# Side-chain replacements in a minibinder against a Fructobacillus CRISPR-associated protein

The target was a SAG0897-family CRISPR-associated protein from Fructobacillus, or possibly one domain of it.

Target sequence: MNLGQISLETVGTIQIEEGLNLITMADPNLYGRTVYAIQNGINDKVVYSENNRPETLSKRGLFIGDPVSGTDVRTHYSKFIDGILTKNISEEGLDKLFHINMQVQSILAEEIIDSNLPLKIEGEWQLEKLLKSQNISVERANTQSIFGKIEDVVHVMGMLDESRYLLVTNLTLYCDMSELNQLHQCLLAEGINLISLNLSQENPIFGETFKTSYIDHDFVLF

Starting binder sequence: GLTEEEEDNQLFLALYAAIKRALEAEFKANPHLTEKQQRFIRRKYNRALLPSFREYVRAKRAAKQ

Structure prediction before any mutation:
Amino acid sequence: MNLGQISLETVGTIQIEEGLNLITMADPNLYGRTVYAIQNGINDKVVYSENNRPETLSKRGLFIGDPVSGTDVRTHYSKFIDGILTKNISEEGLDKLFHINMQVQSILAEEIIDSNLPLKIEGEWQLEKLLKSQNISVERANTQSIFGKIEDVVHVMGMLDESRYLLVTNLTLYCDMSELNQLHQCLLAEGINLISLNLSQENPIFGETFKTSYIDHDFVLF
Amino acid sequence: GLTEEEEDNQLFLALYAAIKRALEAEFKANPHLTEKQQRFIRRKYNRALLPSFREYVRAKRAAKQ
Repeated sequence: MNLGQISLETVGTIQIEEGLNLITMADPNLYGRTVYAIQNGINDKVVYSENNRPETLSKRGLFIGDPVSGTDVRTHYSKFIDGILTKNISEEGLDKLFHINMQVQSILAEEIIDSNLPLKIEGEWQLEKLLKSQNISVERANTQSIFGKIEDVVHVMGMLDESRYLLVTNLTLYCDMSELNQLHQCLLAEGINLISLNLSQENPIFGETFKTSYIDHDFVLF
Repeated sequence: GLTEEEEDNQLFLALYAAIKRALEAEFKANPHLTEKQQRFIRRKYNRALLPSFREYVRAKRAAKQ
């Protein structure tokens, strides 16, 4: 299913489909300029459009870059995670946390009295502030593979109802065909779409399970 | 012909497409559903599909040993 398209100056237009999208470039200078433009929201030579409307890929996607870098998903989703916990916390859990907060306030009130300082507690009970103070993050299985790491990110994005593309580089360096097929299945199951920009002198054959595009040294699109 | 893995991938995609068609018919019949509600429903069914499919593949592989 066609979701949108990327137009590259001097190359042409690449259709983006559901699930996994691999865009492989033979020319290192084209690769480098394209990645830089997408990462930094530069729209003069790399144009993304959806429903005949141009959009900035750096805003329409979550740019992680090379999966080896170990980018922490928590830094992008901390407020959203706290919001989900607030909505899903049990009535019993909420009641317990409220009573714990009252005990904290009681202890602080006693310390204020003992200090003889003219202080008072004005804060209201706010579960989201309590959750934020705990720095809750996604705990992921420690996998030995980059594939497993990406699959975990896709699962988190699905849990968070993420609508942005997952934007990575060099996925094909780390994942074999079986892993790419499994990733495509995971992307479809989670309703997450991924675009990987890859540098390769060869046009690898991945079959027709997911969308692939290759731009050769002469800027010819296949 | 196709490898066993390629056949399994084709089966997954056929099941995904069948679910997608059924849900599009359901959403057409229920135009009050928001896009967010539709995404939630799609995700629910597709998330159920994947582990069932992977268990099928695992069981098939074990039966060959």

All structures and binding effects here were computed, and only experiments could confirm them.

## Round 1: E7K/K36Q/A62R

Here E7K/K36Q/A62R was predicted to keep binding about steady. Binder Lys36, in helix 2, had sat near the like-charged target Lys87, whereas the neutral glutamine grazed target Asp161. Binder positions 7 and 62 had no lasting target contact before or after. Any relief of repulsion brought no net gain, and the starting design remained the running best.

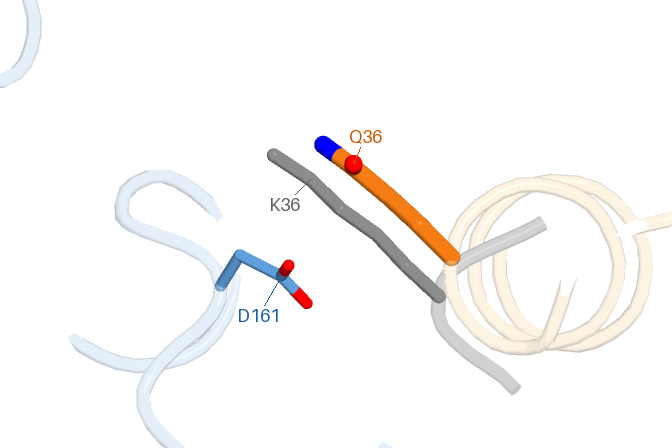
K36Q near target Asp161, with the old side chain gray, the new one orange and target residues blue. Only one of the repeated predictions is pictured each time, with dashes for its possible hydrogen bonds; the text counts only contacts that most of the models share.

## Round 2: E5K/R47L

Predicted binding after E5K/R47L deteriorated sharply. Binder Glu5, in helix 1, had hydrogen-bonded to target Ser178, while binder Arg47, in helix 2, had formed a salt bridge with target Glu190 and a hydrogen bond to the target's Gly158 backbone. The variant could not be placed reliably and was dropped. Leucine can make neither of arginine's bonds, although the charge reversal at position 5 may also have hurt.

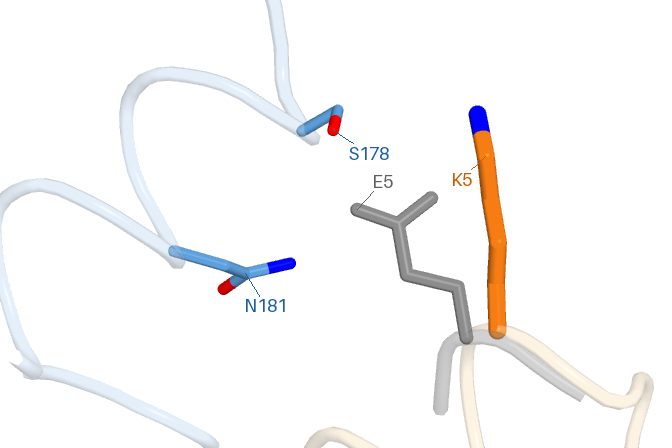
E5K laid onto the earlier design's pose, beside target Ser178 and Asn181.

## Round 3: L50Q

When introduced into this binder, L50Q greatly impaired modelled binding. Binder Leu50, in helix 2, had rested against target Gln185 and Ala189, and with glutamine no dependable bound arrangement emerged. A polar amide is costly to bury without hydrogen-bond partners, so this patch probably preferred a hydrophobic side chain. Leucine stayed.

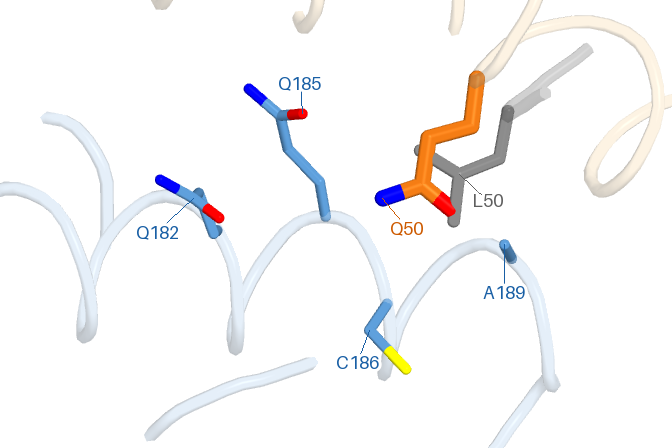
L50Q with target Gln182, Gln185, Cys186 and Ala189.

## Round 4: L33F/K36Q/N46G

L33F/K36Q/N46G gave a better predicted binder. Binder Gln36 hydrogen-bonded to target Asp161, replacing the lysine that had lain near target Lys87. In helix 2, binder Gly46 only brushed target Ala189, against which asparagine had packed, and binder loop position 33 made no steady contact either way.

Binder Arg43 also gained a hydrogen bond to the target's Gly158 backbone, perhaps because glycine let the helix settle differently. No single replacement could be credited, and all three entered the running best.

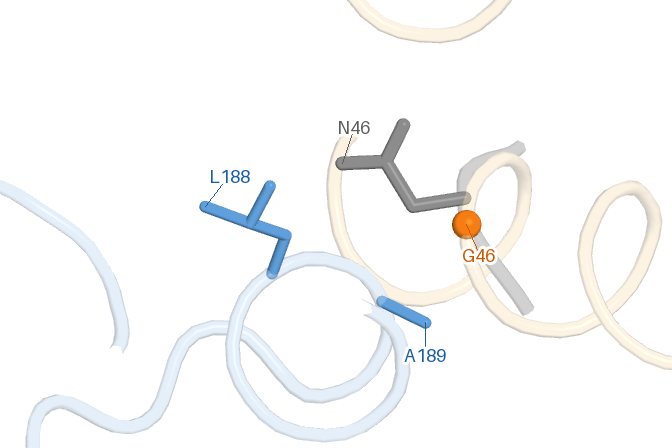
N46G beside target Leu188 and Ala189.

## Round 5: Q36K/G46N

For the Q36K/G46N variant, the computed verdict was an impaired binder. Binder Lys36 lost glutamine's hydrogen bond to target Asp161, while binder Asn46 regained its packing against target Ala189. This reversal left only L33F, so the previous gain apparently depended on Gln36, Gly46 or both. Both were retained.

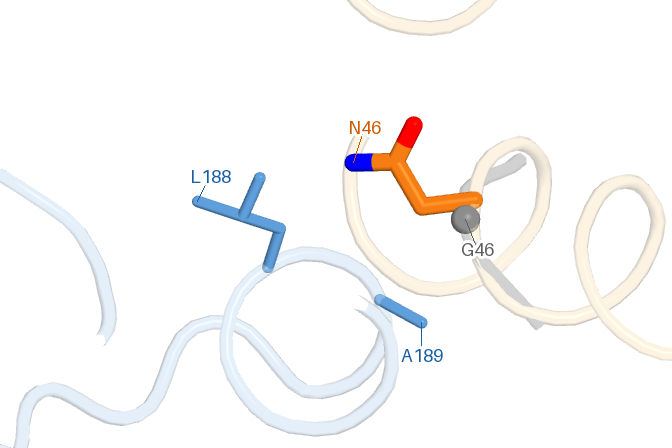
G46N beside target Leu188 and Ala189.

## Round 6: E5S/Y16F/R43T

Here E5S/Y16F/R43T lowered predicted binding steeply. Binder Glu5 had bonded to target Ser178, and binder Tyr16, in helix 1, had leaned on target Leu188. From helix 2, binder Arg43 had paired with target Asp161 and hydrogen-bonded to the target backbone at Gly158 and Glu190. Threonine lacks the reach and charge for that network, a plausible cause, but the variant yielded no trustworthy complex and the three effects could not be separated. It was discarded.

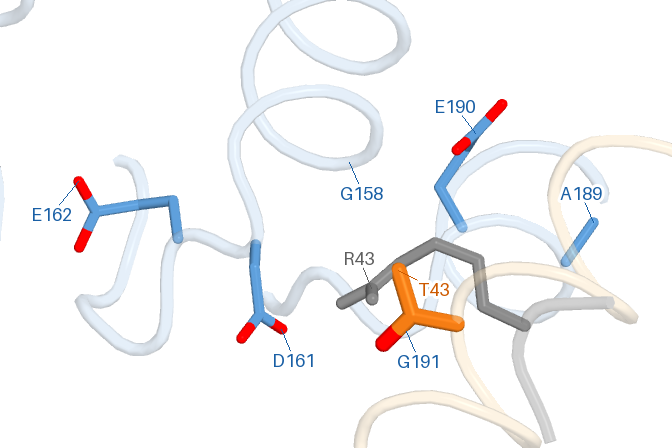
R43T overlaid on the earlier pose, near target Gly158, Asp161 and Glu190.

## Round 7: Q10L/S52A

Modelled binding of the target after Q10L/S52A improved. Binder position 10, in helix 1, only skimmed target Thr209 as either residue, and binder position 52, in helix 2, had no steady partner. The contacts did not explain the gain, though leucine and alanine both favor helices and might have stabilized the fold. Both replacements were carried forward.

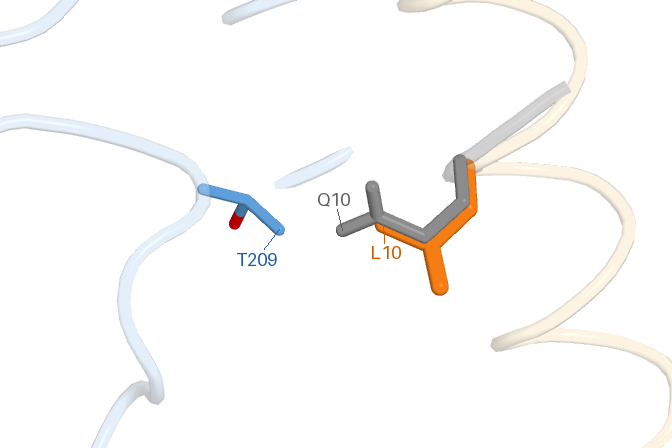
Q10L beside target Thr209.

## Round 8: E26F

When introduced into the running best, E26F had no appreciable effect on predicted binding. Neither side chain at this helix 1 position engaged the target, which probably explained why an aromatic ring could stand in for a charge. The replacement was not kept.

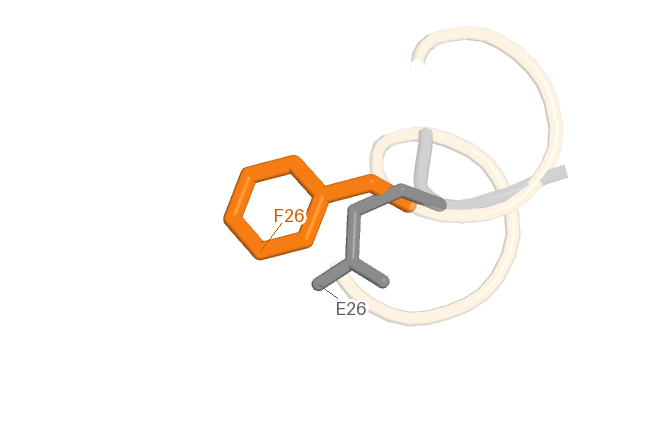
E26F, with no target residue close enough to draw.

## Round 9: L10H/K20N/R39N

L10H/K20N/R39N made a far worse binder in the prediction. Two salt bridges vanished, one from binder Lys20 in helix 1 to target Glu18, the other from binder Arg39 in helix 2 to target Asp161. Neither short, neutral asparagine held a contact. Binder His10 grazed target Thr209 as leucine had, and binder Arg43 gained packing against target Asp161. The lost charge pairs were the likeliest cause, and the running best stood.

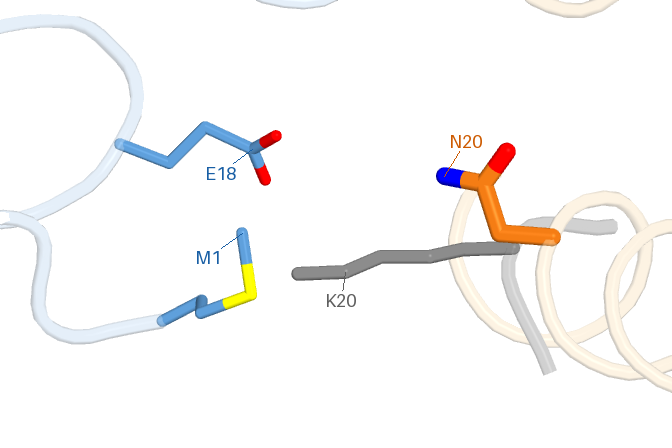
K20N with target Met1 and Glu18.

## Round 10: R43L/G46Y

The predicted verdict on R43L/G46Y was a severely impaired binder. No reliable complex was obtained, so any explanation was an inference. Leucine could not reproduce the bonds from binder Arg43 to target Asp161 and the nearby backbone, and tyrosine may have crowded target Ala189, which binder Gly46 had lightly touched. Neither replacement was adopted.

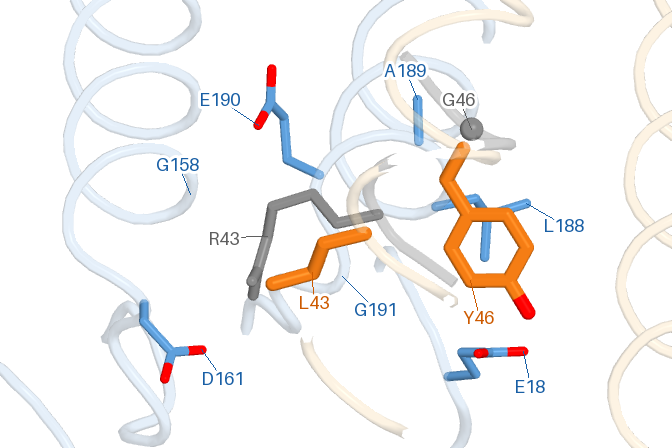
R43L/G46Y laid onto the earlier pose, near target Gly158, Asp161, Ala189 and Glu190.

## Round 11: K20G/L50Y

Here K20G/L50Y lowered computed binding drastically. Binder Lys20 had paired with target Glu18, and binder Leu50 had nestled against target Gln185, Cys186 and Ala189. The variant's placement was uncertain. Glycine removed the charge and may have loosened helix 1, while tyrosine may have been too large for leucine's site. The running best was unchanged.

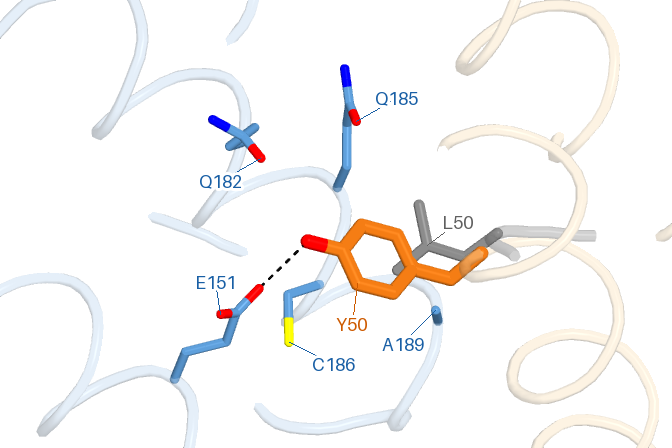
L50Y among target Glu151, Gln185, Cys186 and Ala189.

## Round 12: P51R

Predicted binding after P51R improved. Neither residue at binder position 51 contacted the target steadily, so contacts offered no explanation. Proline lacks the backbone NH needed for helical hydrogen bonding, and removing it may have steadied helix 2 near binder Leu50 and Arg54. Whether arginine itself mattered was untested. This variant became the running best.

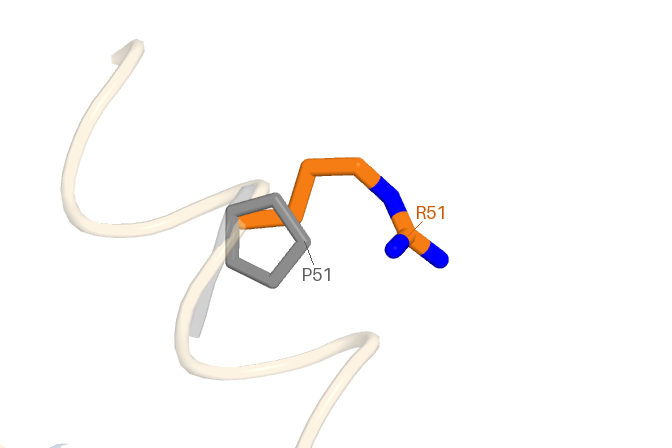
P51R, with no target residue near enough to show.

## Round 13: R43Y/G46F/R54Q

When introduced together, R43Y/G46F/R54Q strongly impaired modelled binding. Binder Arg54, in helix 2, had formed a salt bridge with target Glu151 and a hydrogen bond to the target's Gln182 backbone, while binder Arg43 had paired with target Asp161. The variant found no convincing placement and was set aside. Losing both charges, adding a ring beside target Ala189, or the two together could have been responsible.

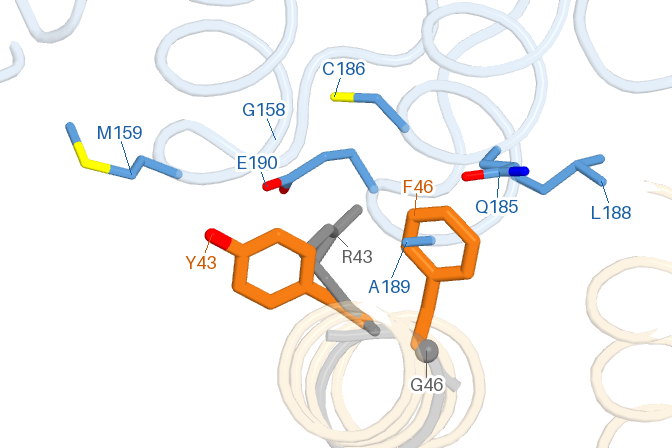
R43Y/G46F overlaid on the earlier pose, near target Gly158, Ala189 and Glu190.

## Round 14: L50D

L50D produced a much worse predicted binder. Binder Leu50 had packed against target Cys186 and Ala189, and aspartate kept only the latter contact. Hydrogen bonds also disappeared between binder Asn9 and target Asn181, and between binder Arg54 and the target's Gln182 backbone. Together with L50Q, this suggested that the site disfavored polar side chains, whether charged or neutral. Leucine was kept.

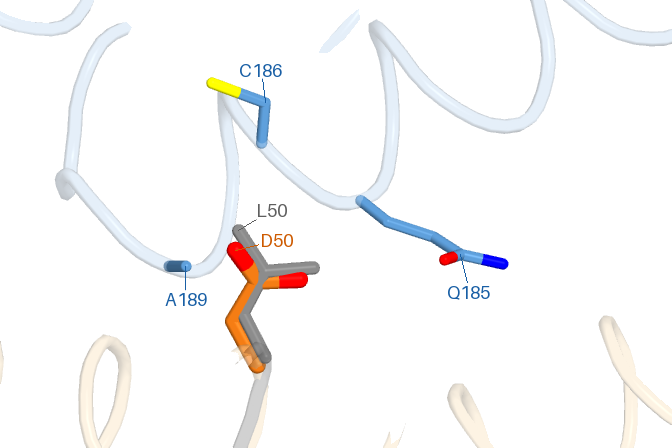
L50D with target Gln185, Cys186 and Ala189.

## Round 15: F12W/L50P/R54M

For F12W/L50P/R54M, the modelled verdict was a greatly impaired binder. Binder Phe12, in helix 1, had lain against target Gln185, where tryptophan needed more room. Proline could have distorted helix 2 opposite target Cys186 and Ala189, and methionine could not keep arginine's salt bridge to target Glu151. Without a dependable structure these remained possibilities, and the variant was dropped.

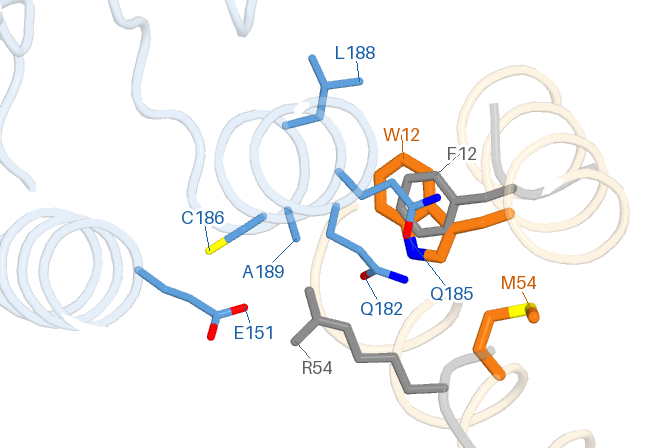
F12W/R54M near target Glu151, Gln182, Gln185 and Leu188.

## Round 16: R47Y

Here R47Y lowered predicted binding. Binder Arg47 had packed against target Glu190 and formed a salt bridge with it, whereas tyrosine leaned on target His155. The new ring contact apparently did not repay the lost charge pair, so arginine stayed.

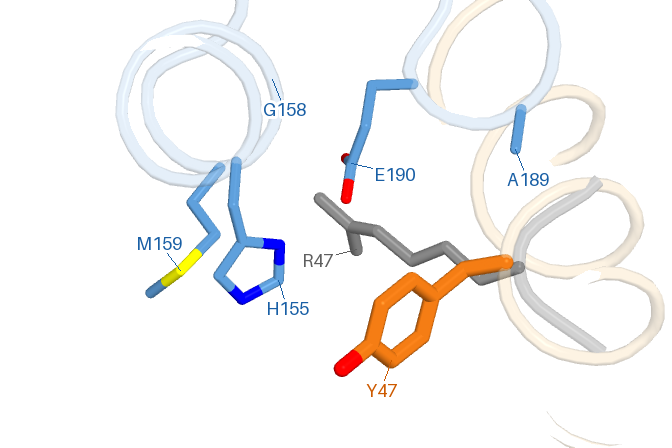
R47Y near target His155, Gly158 and Glu190.

## Round 17: Y16M/R43H

Computed binding after Y16M/R43H deteriorated greatly. Binder Tyr16 had hydrogen-bonded to target Glu18 and rested on target Leu188, but methionine met target Ala189 instead. Binder His43 lay against target Glu190 and Gly191 without arginine's salt bridge or backbone hydrogen bonds. Packing seemed a poor substitute for polar bonds, although neither replacement was tested alone. The running best stood.

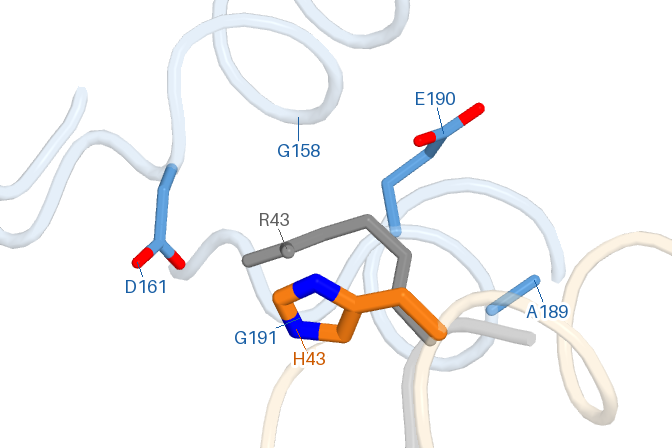
R43H near target Gly158, Asp161, Glu190 and Gly191.

## The overall best design and its lessons

The overall best came from round 12. It carried Q10L/L33F/K36Q/N46G/P51R/S52A and was predicted to bind far better than the start, with a confidently modelled interface.

Final binder sequence: GLTEEEEDNLLFLALYAAIKRALEAEFKANPHFTEQQQRFIRRKYGRALLRAFREYVRAKRAAKQ

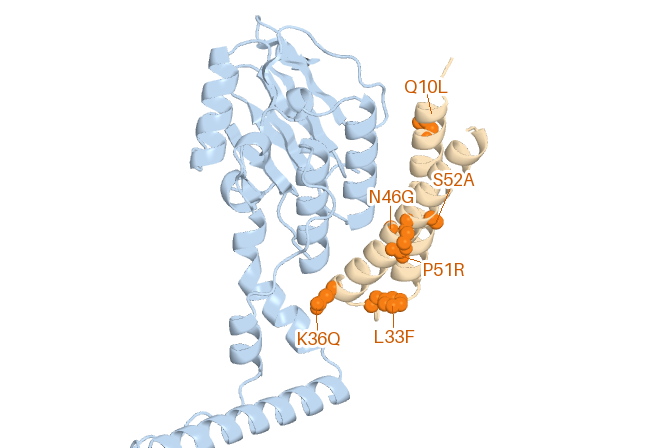
The final complex, with the target pale blue, the binder pale orange and side chains that differ from the start as orange spheres.

The predictions favored long, positive side chains facing the target's acids: binder Lys20 at target Glu18, binder Arg39 and Arg43 at target Asp161, binder Arg47 at target Glu190, and binder Arg54 at target Glu151. Against target Cys186 and Ala189, they favored the moderately sized, hydrophobic binder Leu50. Only at positions 47 and 50 were these preferences isolated by single replacements.

Along helix 1, the binder's polar Glu5 bonded to target Ser178, and its Asn9 to target Asn181 and Gln185. Binder Phe12, Leu13 and Tyr16 covered target Gln185, Thr209 and Leu188 respectively, with the tyrosine also bonding to target Glu18.

The predictions disfavored variants that lost salt bridges or put polar residues at binder position 50, and possibly bulky rings at 46 or 50. They favored keeping the main contacts intact, combining binder Gln36 with Gly46, and using helix-friendly residues away from the main contacts, notably in place of binder Pro51.